Refining a minibinder against a MADS-box domain protein

A tyrosine on a beta strand, beside a helix bearing both hydrophobic side chains and lysines, is the landmark of this site. The target is a MADS-box domain-containing protein from Opisthokonta, and the design is a 92-residue minibinder. All structures and outcomes here are computed, not measured.

Target sequence: MDDPNNNDFDNDDSSVTTTPSKNSGRKKIKIEYIQDKNRRHITFSKRKAGIMKKAYELSTLTGTQVLLLIVSETGLVYTFTTPKLQPMVTKPEGKNLIQTCLNAPDPVPNDPPPSSVSH

Starting binder: SLYTLEELIEIAKKYGLDISEDEKGNIAVKEIGDPDELVIVPPNPYPEDSKNQFVFPFHYEFDDRLYLGELPAVLKDGKIYYKLVIIDLDNQ

Predicted starting complex, target first:
């Protein structure tokens, strides 16, 4: 018997907390790239909210320094920081480094494993 | 929805937020009745040469629930507009 508070949320209605059957069946999804653009954007929003909540809880409960950098598919750069780390994302040097990395070409795989070929 | 600053100030009150602009054009976001800023959003819009606009999420509590707020800004026809995004982190 599955746990009904496995909490679904199909989620597009973040103001509603009582919709237990909204979860896709899937009480567990496989972690892989989501091909449907609408599903992917909805999942991004939900997963980002979850990570932001955990970052808030971690930093607030334990007094630890946190920097969270999340870049959406459309290029928006979401930066949450504890106050001491805020200059990393507000000063020009930090913003420029982030933008440089985001504009760089993807790294070329530089370690093909010829020695890993099994015969 | 996109809001002018004047519209943003009025809409934000419904979510427990007090929004104002300082002398440098920064947008200060506070909880209503709390003098401490949750976040100061620097003047936007982003330069036309930037592909990546920054968003500075903030957390606040309202009616005993934890929220995440986001305030992206857009330059449109020479004016700055804001999108207020409020996410209930305690539940859906």
């Amino acid at each position: 018997m599955d746990d009904p508070n496995n909490n679904d949320f199909d989620n597009d209605d973040s103001s509603v907390t009582t919709t237990p059957s909204k979860n896709s069946g899937r009480k567990k999804i496989k972690i892989e790239y989501i091909q449907d653009k609408n599903r992917r954007h909805i999942t991004f929003s939900k997963r980002k909210a979850g990570i932001m909540k955990k970052a808030y809880e971690l930093s607030t409960l334990t007094g630890t320094q946190v920097l969270l950098l999340i870049v959406s598919e459309t290029g928006l750069v979401y930066t949450f920081t504890t106050p001491k780390l805020q200059p990393m994302v507000t000063k020009p040097e930090g913003k420029n480094l982030i933008q440089t990395c985001l504009n760089a070409p993807d790294p070329v795989p530089n370690d093909p494993p010829p020695s890993s070929v099994s015969h | 929805s996109l809001y002018t600053l004047e519209e943003l100030i009025e809409i934000a009150k419904k979510y427990g937020l007090d929004i104002s602009e300082d002398e440098k054009g920064n947008i200060a976001v506070k909880e209503i009745g709390d003098p401490d800023e949750l976040v100061i959003v620097p003047p936007n819009p982003y330069p036309e040469d930037s592909k990546n606009q920054f968003v500075f999420p903030f957390h606040y509590e309202f009616d005993d629930r934890l929220y995440l707020g986001e305030l992206p800004a857009v330059l449109k026809d020479g004016k700055i507009y804001y999108k207020l995004v409020i996410i209930d982190l305690d539940n859906q």

At the start, binder strand 4 pairs with the target backbone at Val77 and Thr79, on either side of that tyrosine, Tyr78. Binder strand 5 and the C-terminal loop face the target helix carrying Lys48, Met52, Lys53 and Tyr56. The loop before strand 4 reaches target Gln99 on another helix. Each candidate is built on the running best and compared with it.

1. Binder Asn52 to Arg comes out ahead in the prediction. In the loop before strand 4, Asn hydrogen-bonds to the backbone of target Gly75 and rests against Val77. Arg gives up that bond but keeps Val77, reaches Leu102, and hydrogen-bonds to Gln99 and Asn103. Its length and multiple donors probably let it bridge the target's strand and helix. The swap carries forward.

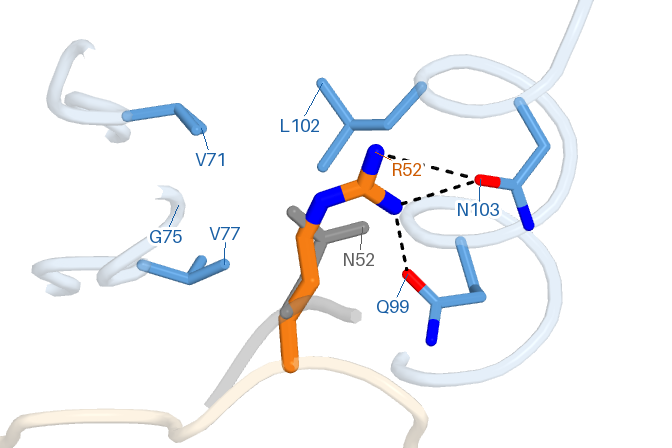
Binder Asn52 to Arg, with the old side chain gray, the new one orange, and target residues including Val77, Gln99, Leu102 and Asn103 blue. Here and below, any dashes link polar atoms that lie close in one sampled model; the text counts only contacts that most of the models share.

2. Phe56 to Trp, Pro57 to Asn and His59 to Phe, all on binder strand 4, together rank worse. Trp adds target Val89 to the existing Thr90 contact, and Asn gains a backbone bond with Thr79 while leaving Tyr78. Phe lies against the target helix but cannot make histidine's bond to the Met52 backbone. Binder Asp90 also loses its salt bridge to target Lys53, so the losses may outweigh the added packing.

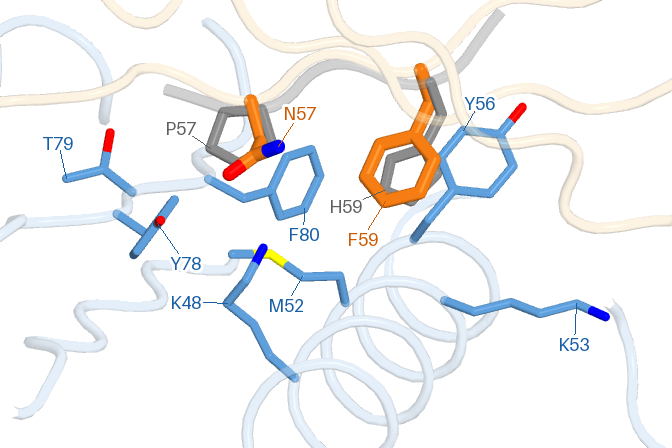
Binder His59 to Phe and Pro57 to Asn near target Met52, Tyr56 and Thr79, with the old binder laid onto the new pose.

3. A candidate with binder Phe54 to Ile, Val55 to Ile and Glu61 to Asp ranks far worse. No reliable complex emerges. In the running best, Phe54 covers target Val77, Thr79, Lys95 and Ile98, Val55 makes the central strand pairing, and Glu61 only grazes Tyr56. Extra bulk at 55 might disturb that pairing, but the swaps cannot be separated.

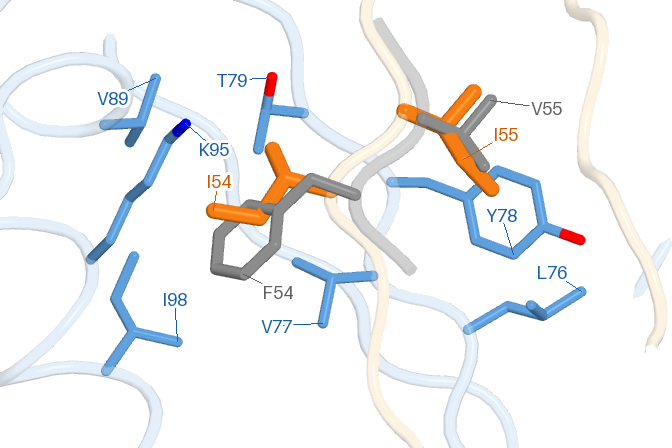
Binder Phe54 to Ile and Val55 to Ile, with target Val77, Tyr78, Thr79 and Ile98.

4. Changing the binder's loop residues Arg52 to Leu, Leu89 to Phe and Asp90 to Gln is predicted to be strongly deleterious. The binder's placement becomes uncertain, so only the old contacts offer clues. Leu cannot reproduce arginine's hydrogen bonds to target Gln99 and Asn103, and neutral Gln cannot form the salt bridge to Lys53. Phe also needs more room where Leu89 meets target Ala49 and Lys53.

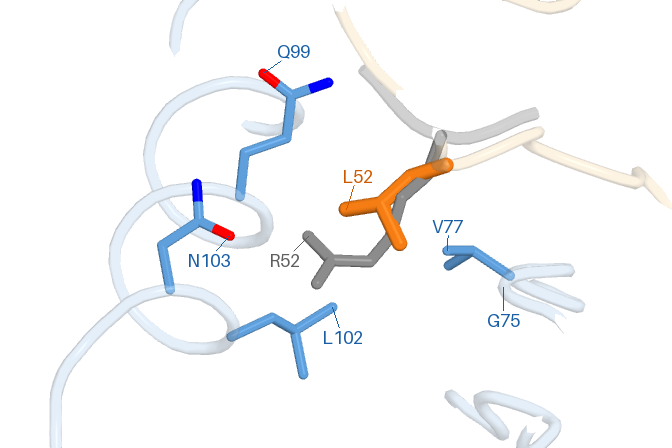
Binder Arg52 to Leu, with target Val77, Gln99, Leu102 and Asn103.

5. With binder Lys51 to Glu, Arg52 to Gln, Pro57 to Ala and Glu70 to Asp, the candidate falls far behind in the prediction. There is no trustworthy pose to inspect. Lost reach is one possibility: Gln may not span to target Gln99 and Asn103, and Asp on strand 5 may miss the salt bridge to target Lys48. The effects at 51, previously just brushing target Gln99, and at 57, against Met52, Tyr78 and Thr79, are unresolved.

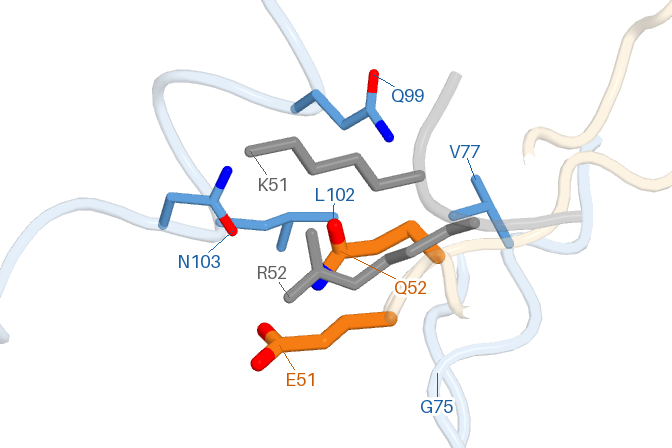
Binder Arg52 to Gln and Lys51 to Glu, with target Gly75, Gln99 and Asn103.

6. Binder Pro57 to Ala, His59 to Pro, Glu61 to Lys and Tyr67 to Leu together rank better. Unlike proline, Ala57 has a backbone NH, and it pairs with target Thr79 while staying against Met52, plausibly extending the shared sheet. Pro59 keeps target Tyr56 and Phe80 but loses the bond to Met52. Positions 61 and 67 make little or no contact. As the pose shifts, binder Pro42 gains target Thr90. All four swaps enter the running best.

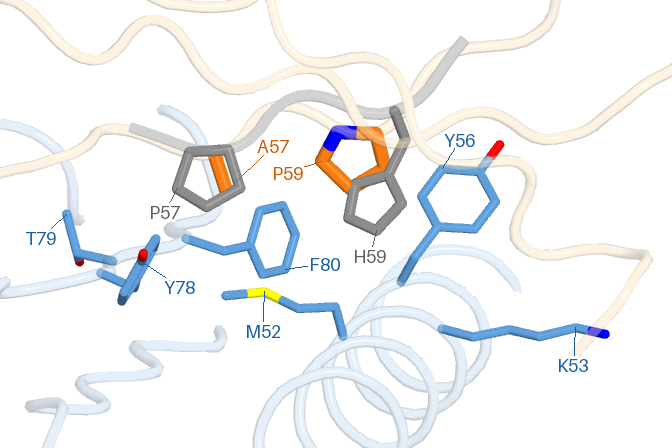
Binder Pro57 to Ala and His59 to Pro beside target Met52, Tyr56, Thr79 and Phe80.

7. The prediction puts binder Pro42 to Lys, Asp63 to Asn and Arg65 to His far behind. The loop proline's contact with target Thr90 disappears, and the new lysine merely skims target Lys95, a like charge. Positions 63 and 65 have no stable contact before or after, which makes 42 the likeliest cause, though it is not isolated.

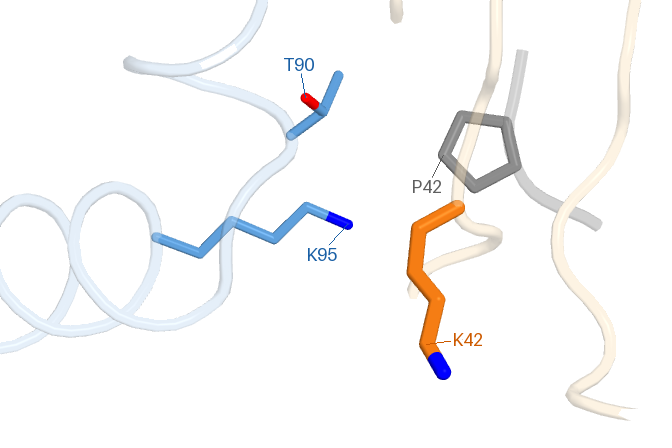
Binder Pro42 to Lys near target Thr90 and Lys95.

8. Swapping binder Leu66 to Ala, Lys83 to Glu and Leu89 to Tyr ranks far worse. On strand 5, Leu66 lies against target Tyr56, which Ala hardly reaches. Tyr89 keeps target Lys53 but trades Ala49 for Tyr56, while position 83 stays off the interface. The binder shifts, separating its Ala57 from target Met52 and breaking its Asp90 salt bridge. Poorer seating on the helix is a reasonable reading.

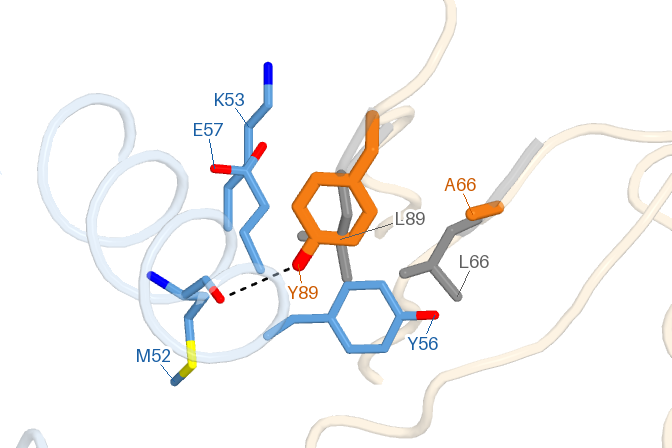
Binder Leu89 to Tyr and Leu66 to Ala near target Lys53 and Tyr56, with the old binder laid onto the new pose.

9. Binder Ser50 to Tyr, Glu70 to Met and Leu89 to Asp are jointly predicted to be deleterious. Tyr replaces a loop hydrogen bond to target Gln99 with packing against Pro92, Lys95 and Gln99. Met retains target Tyr78 but has no charge to offer Lys48. Asp89 largely withdraws from the helix, and binder Asp90 loses its salt bridge in the shifted pose. Losing the bridges to both target lysines probably contributes.

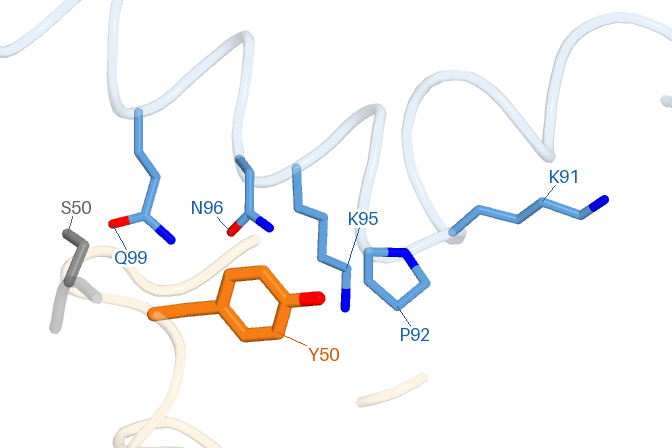
Binder Ser50 to Tyr beside target Pro92, Lys95 and Gln99.

10. Combining binder Val39 to His, Phe54 to Val and Lys83 to Ile ranks far worse. The candidate cannot be placed with confidence. Of the original residues, only Phe54 has substantial contacts, with target Val77, Lys95 and Ile98. However, the swaps on strands 3 and 6 could affect the binder's own fold, so the cause stays open.

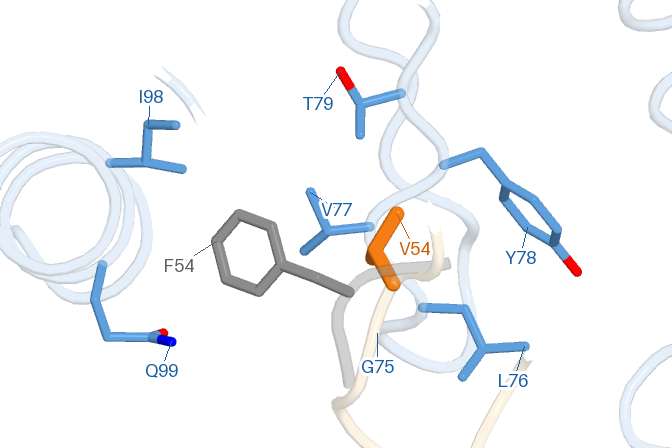
Binder Phe54 to Val near target Val77 and Ile98, with the variant laid onto the earlier design's pose.

11. Binder Asp49 to Asn, Pro59 to Ile and Pro72 to Thr are together predicted to be beneficial. Ile keeps target Tyr56 and Phe80 and adds Met52, a sensible match for this hydrophobic patch. Neither Asn49 nor Thr72 holds a contact. The pose shifts, giving binder Val55 a further backbone bond to target Thr79 and bringing binder Leu68 against target Ala49. No swap can take sole credit, and all three are kept.

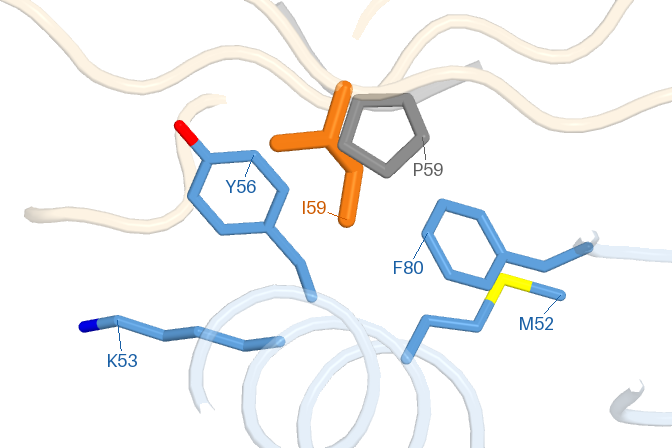
Binder Pro59 to Ile among target Met52, Lys53, Tyr56 and Phe80.

12. On its own, binder Arg65 to His is predicted to be neutral. This strand 5 position has no lasting target contact with either side chain. That strengthens the suspicion that another swap accounts for candidate 7. The running best is unchanged.

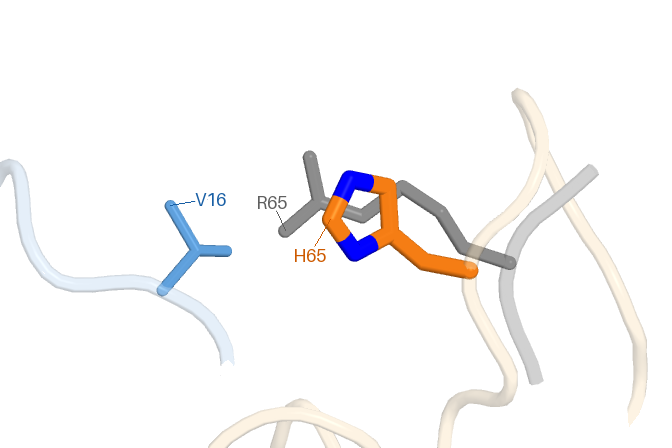
Binder Arg65 to His, shown with target Val16.

13. Binder Pro42 to Asp, Leu68 to Val and Glu70 to Lys come out far behind in the prediction. Asp42 loosens the contact with target Thr90, and the shorter Val68 loses Ala49 and nearly loses Met52. Lys70 finds a salt bridge with target Asp13 but puts positive charge beside Lys48, the glutamate's former partner. Repulsion and thinner packing could both be responsible.

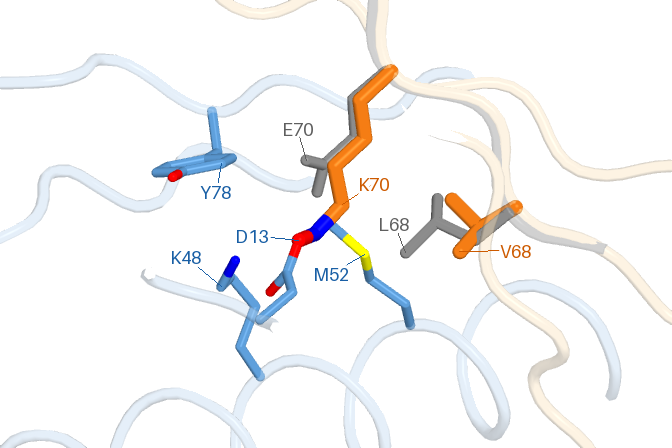
Binder Glu70 to Lys and Leu68 to Val near target Asp13, Lys48, Met52 and Tyr78, with the old binder laid onto the new pose.

14. Binder Phe54 to Asn ranks about the same. The ring's packing against target Val77, Thr79, Lys95 and Ile98 mostly vanishes, while binder Asn44 gains a backbone hydrogen bond to Lys95, perhaps in compensation. The ring thus appears dispensable here, and its loss alone is a weak explanation for candidates 3 and 10. The swap is not kept.

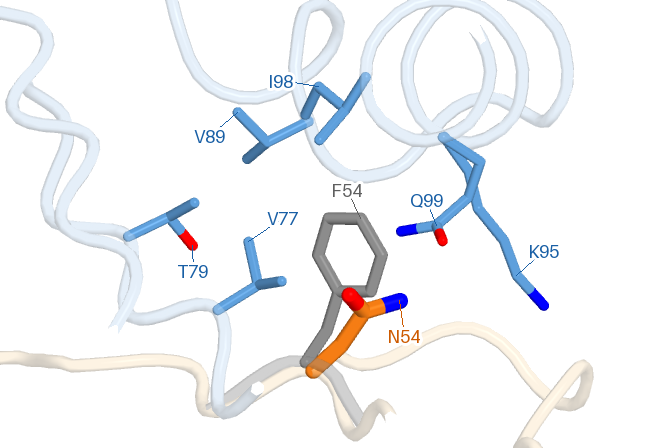
Binder Phe54 to Asn near target Val77, Thr79, Lys95 and Ile98.

15. A candidate with binder Phe54 to Ser, Ile59 to Pro and Arg65 to His comes out ahead in the prediction. Ser only brushes target Val77 and Lys95, Pro gives up Met52 while keeping Tyr56 and Phe80, and His stays off the interface. Elsewhere, binder Gln53 gains a backbone bond with target Gly75, binder Val55 meets Leu76, and binder Asn44 bonds to Lys95, although the Val55 and Leu68 gains of candidate 11 disappear. The strands may settle together more favorably, but no swap is isolated. All three carry forward.

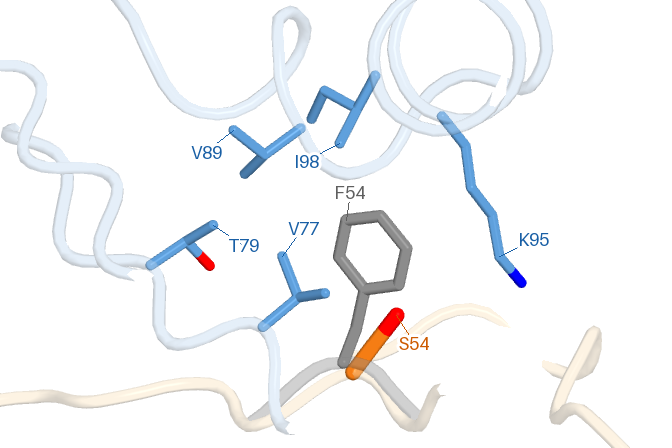
Binder Phe54 to Ser near target Val77, Lys95 and Ile98.

16. The binder loop swaps Pro42 to Val, Tyr46 to Trp and Lys51 to Leu rank worse. Val preserves the contact with target Thr90, and position 51 remains marginal. Trp keeps target Gln99 but exchanges Lys95 for Val77 and Ile98, while binder Phe56 loses Thr90. These contacts do not clearly explain the decline.

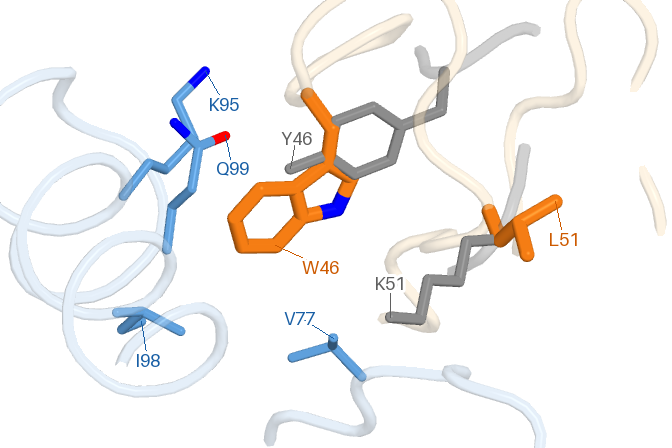
Binder Tyr46 to Trp and Lys51 to Leu near target Val77, Lys95, Ile98 and Gln99, with the old binder laid onto the new pose.

The overall best is candidate 15, which ranks far better than the start and has a confidently predicted interface. It carries Asp49 to Asn, Asn52 to Arg, Phe54 to Ser, Pro57 to Ala, His59 to Pro, Glu61 to Lys, Arg65 to His, Tyr67 to Leu and Pro72 to Thr.

Final binder: SLYTLEELIEIAKKYGLDISEDEKGNIAVKEIGDPDELVIVPPNPYPENSKRQSVFAFPYKFDDHLLLGELTAVLKDGKIYYKLVIIDLDNQ

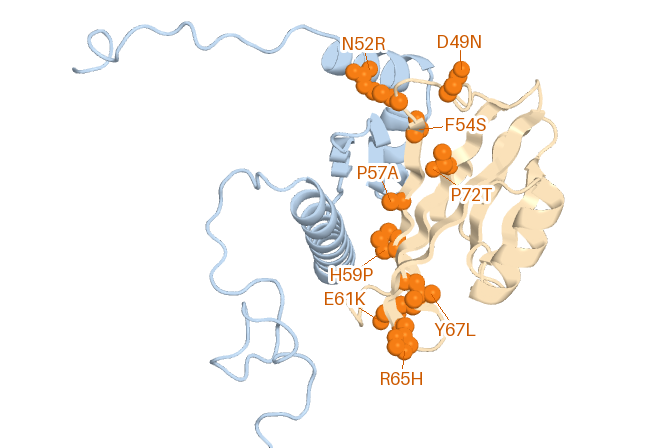
The whole final complex, with the target pale blue, the binder pale orange and side chains that differ from the start as orange spheres.

So what does this target want? The predictions favor a binder strand whose positions 53, 55 and 57 pair with the backbone of target Gly75, Val77 and Thr79, with Val at 55 and a small residue with a free NH at 57. They also favor Arg at binder 52, reaching target Gln99 and Asn103, the only gain traced to a single swap.

The remaining preferences are inferred mostly from combined swaps. Target Ala49, Met52, Tyr56 and Phe80 suit nonpolar cover, supplied by Pro or Ile at binder 59 and Leu at 66, 68 and 89. Binder Glu70 and Asp90 complement target Lys48 and Lys53, and binder Pro42 fits against Thr90. Binder position 54 can be small and polar, whereas Ile and Val there appear only in candidates that rank far worse. The predictions discourage replacing binder Arg52, shortening the leucines, putting a charge at 42, or removing or reversing the negative charges that face the target's lysines.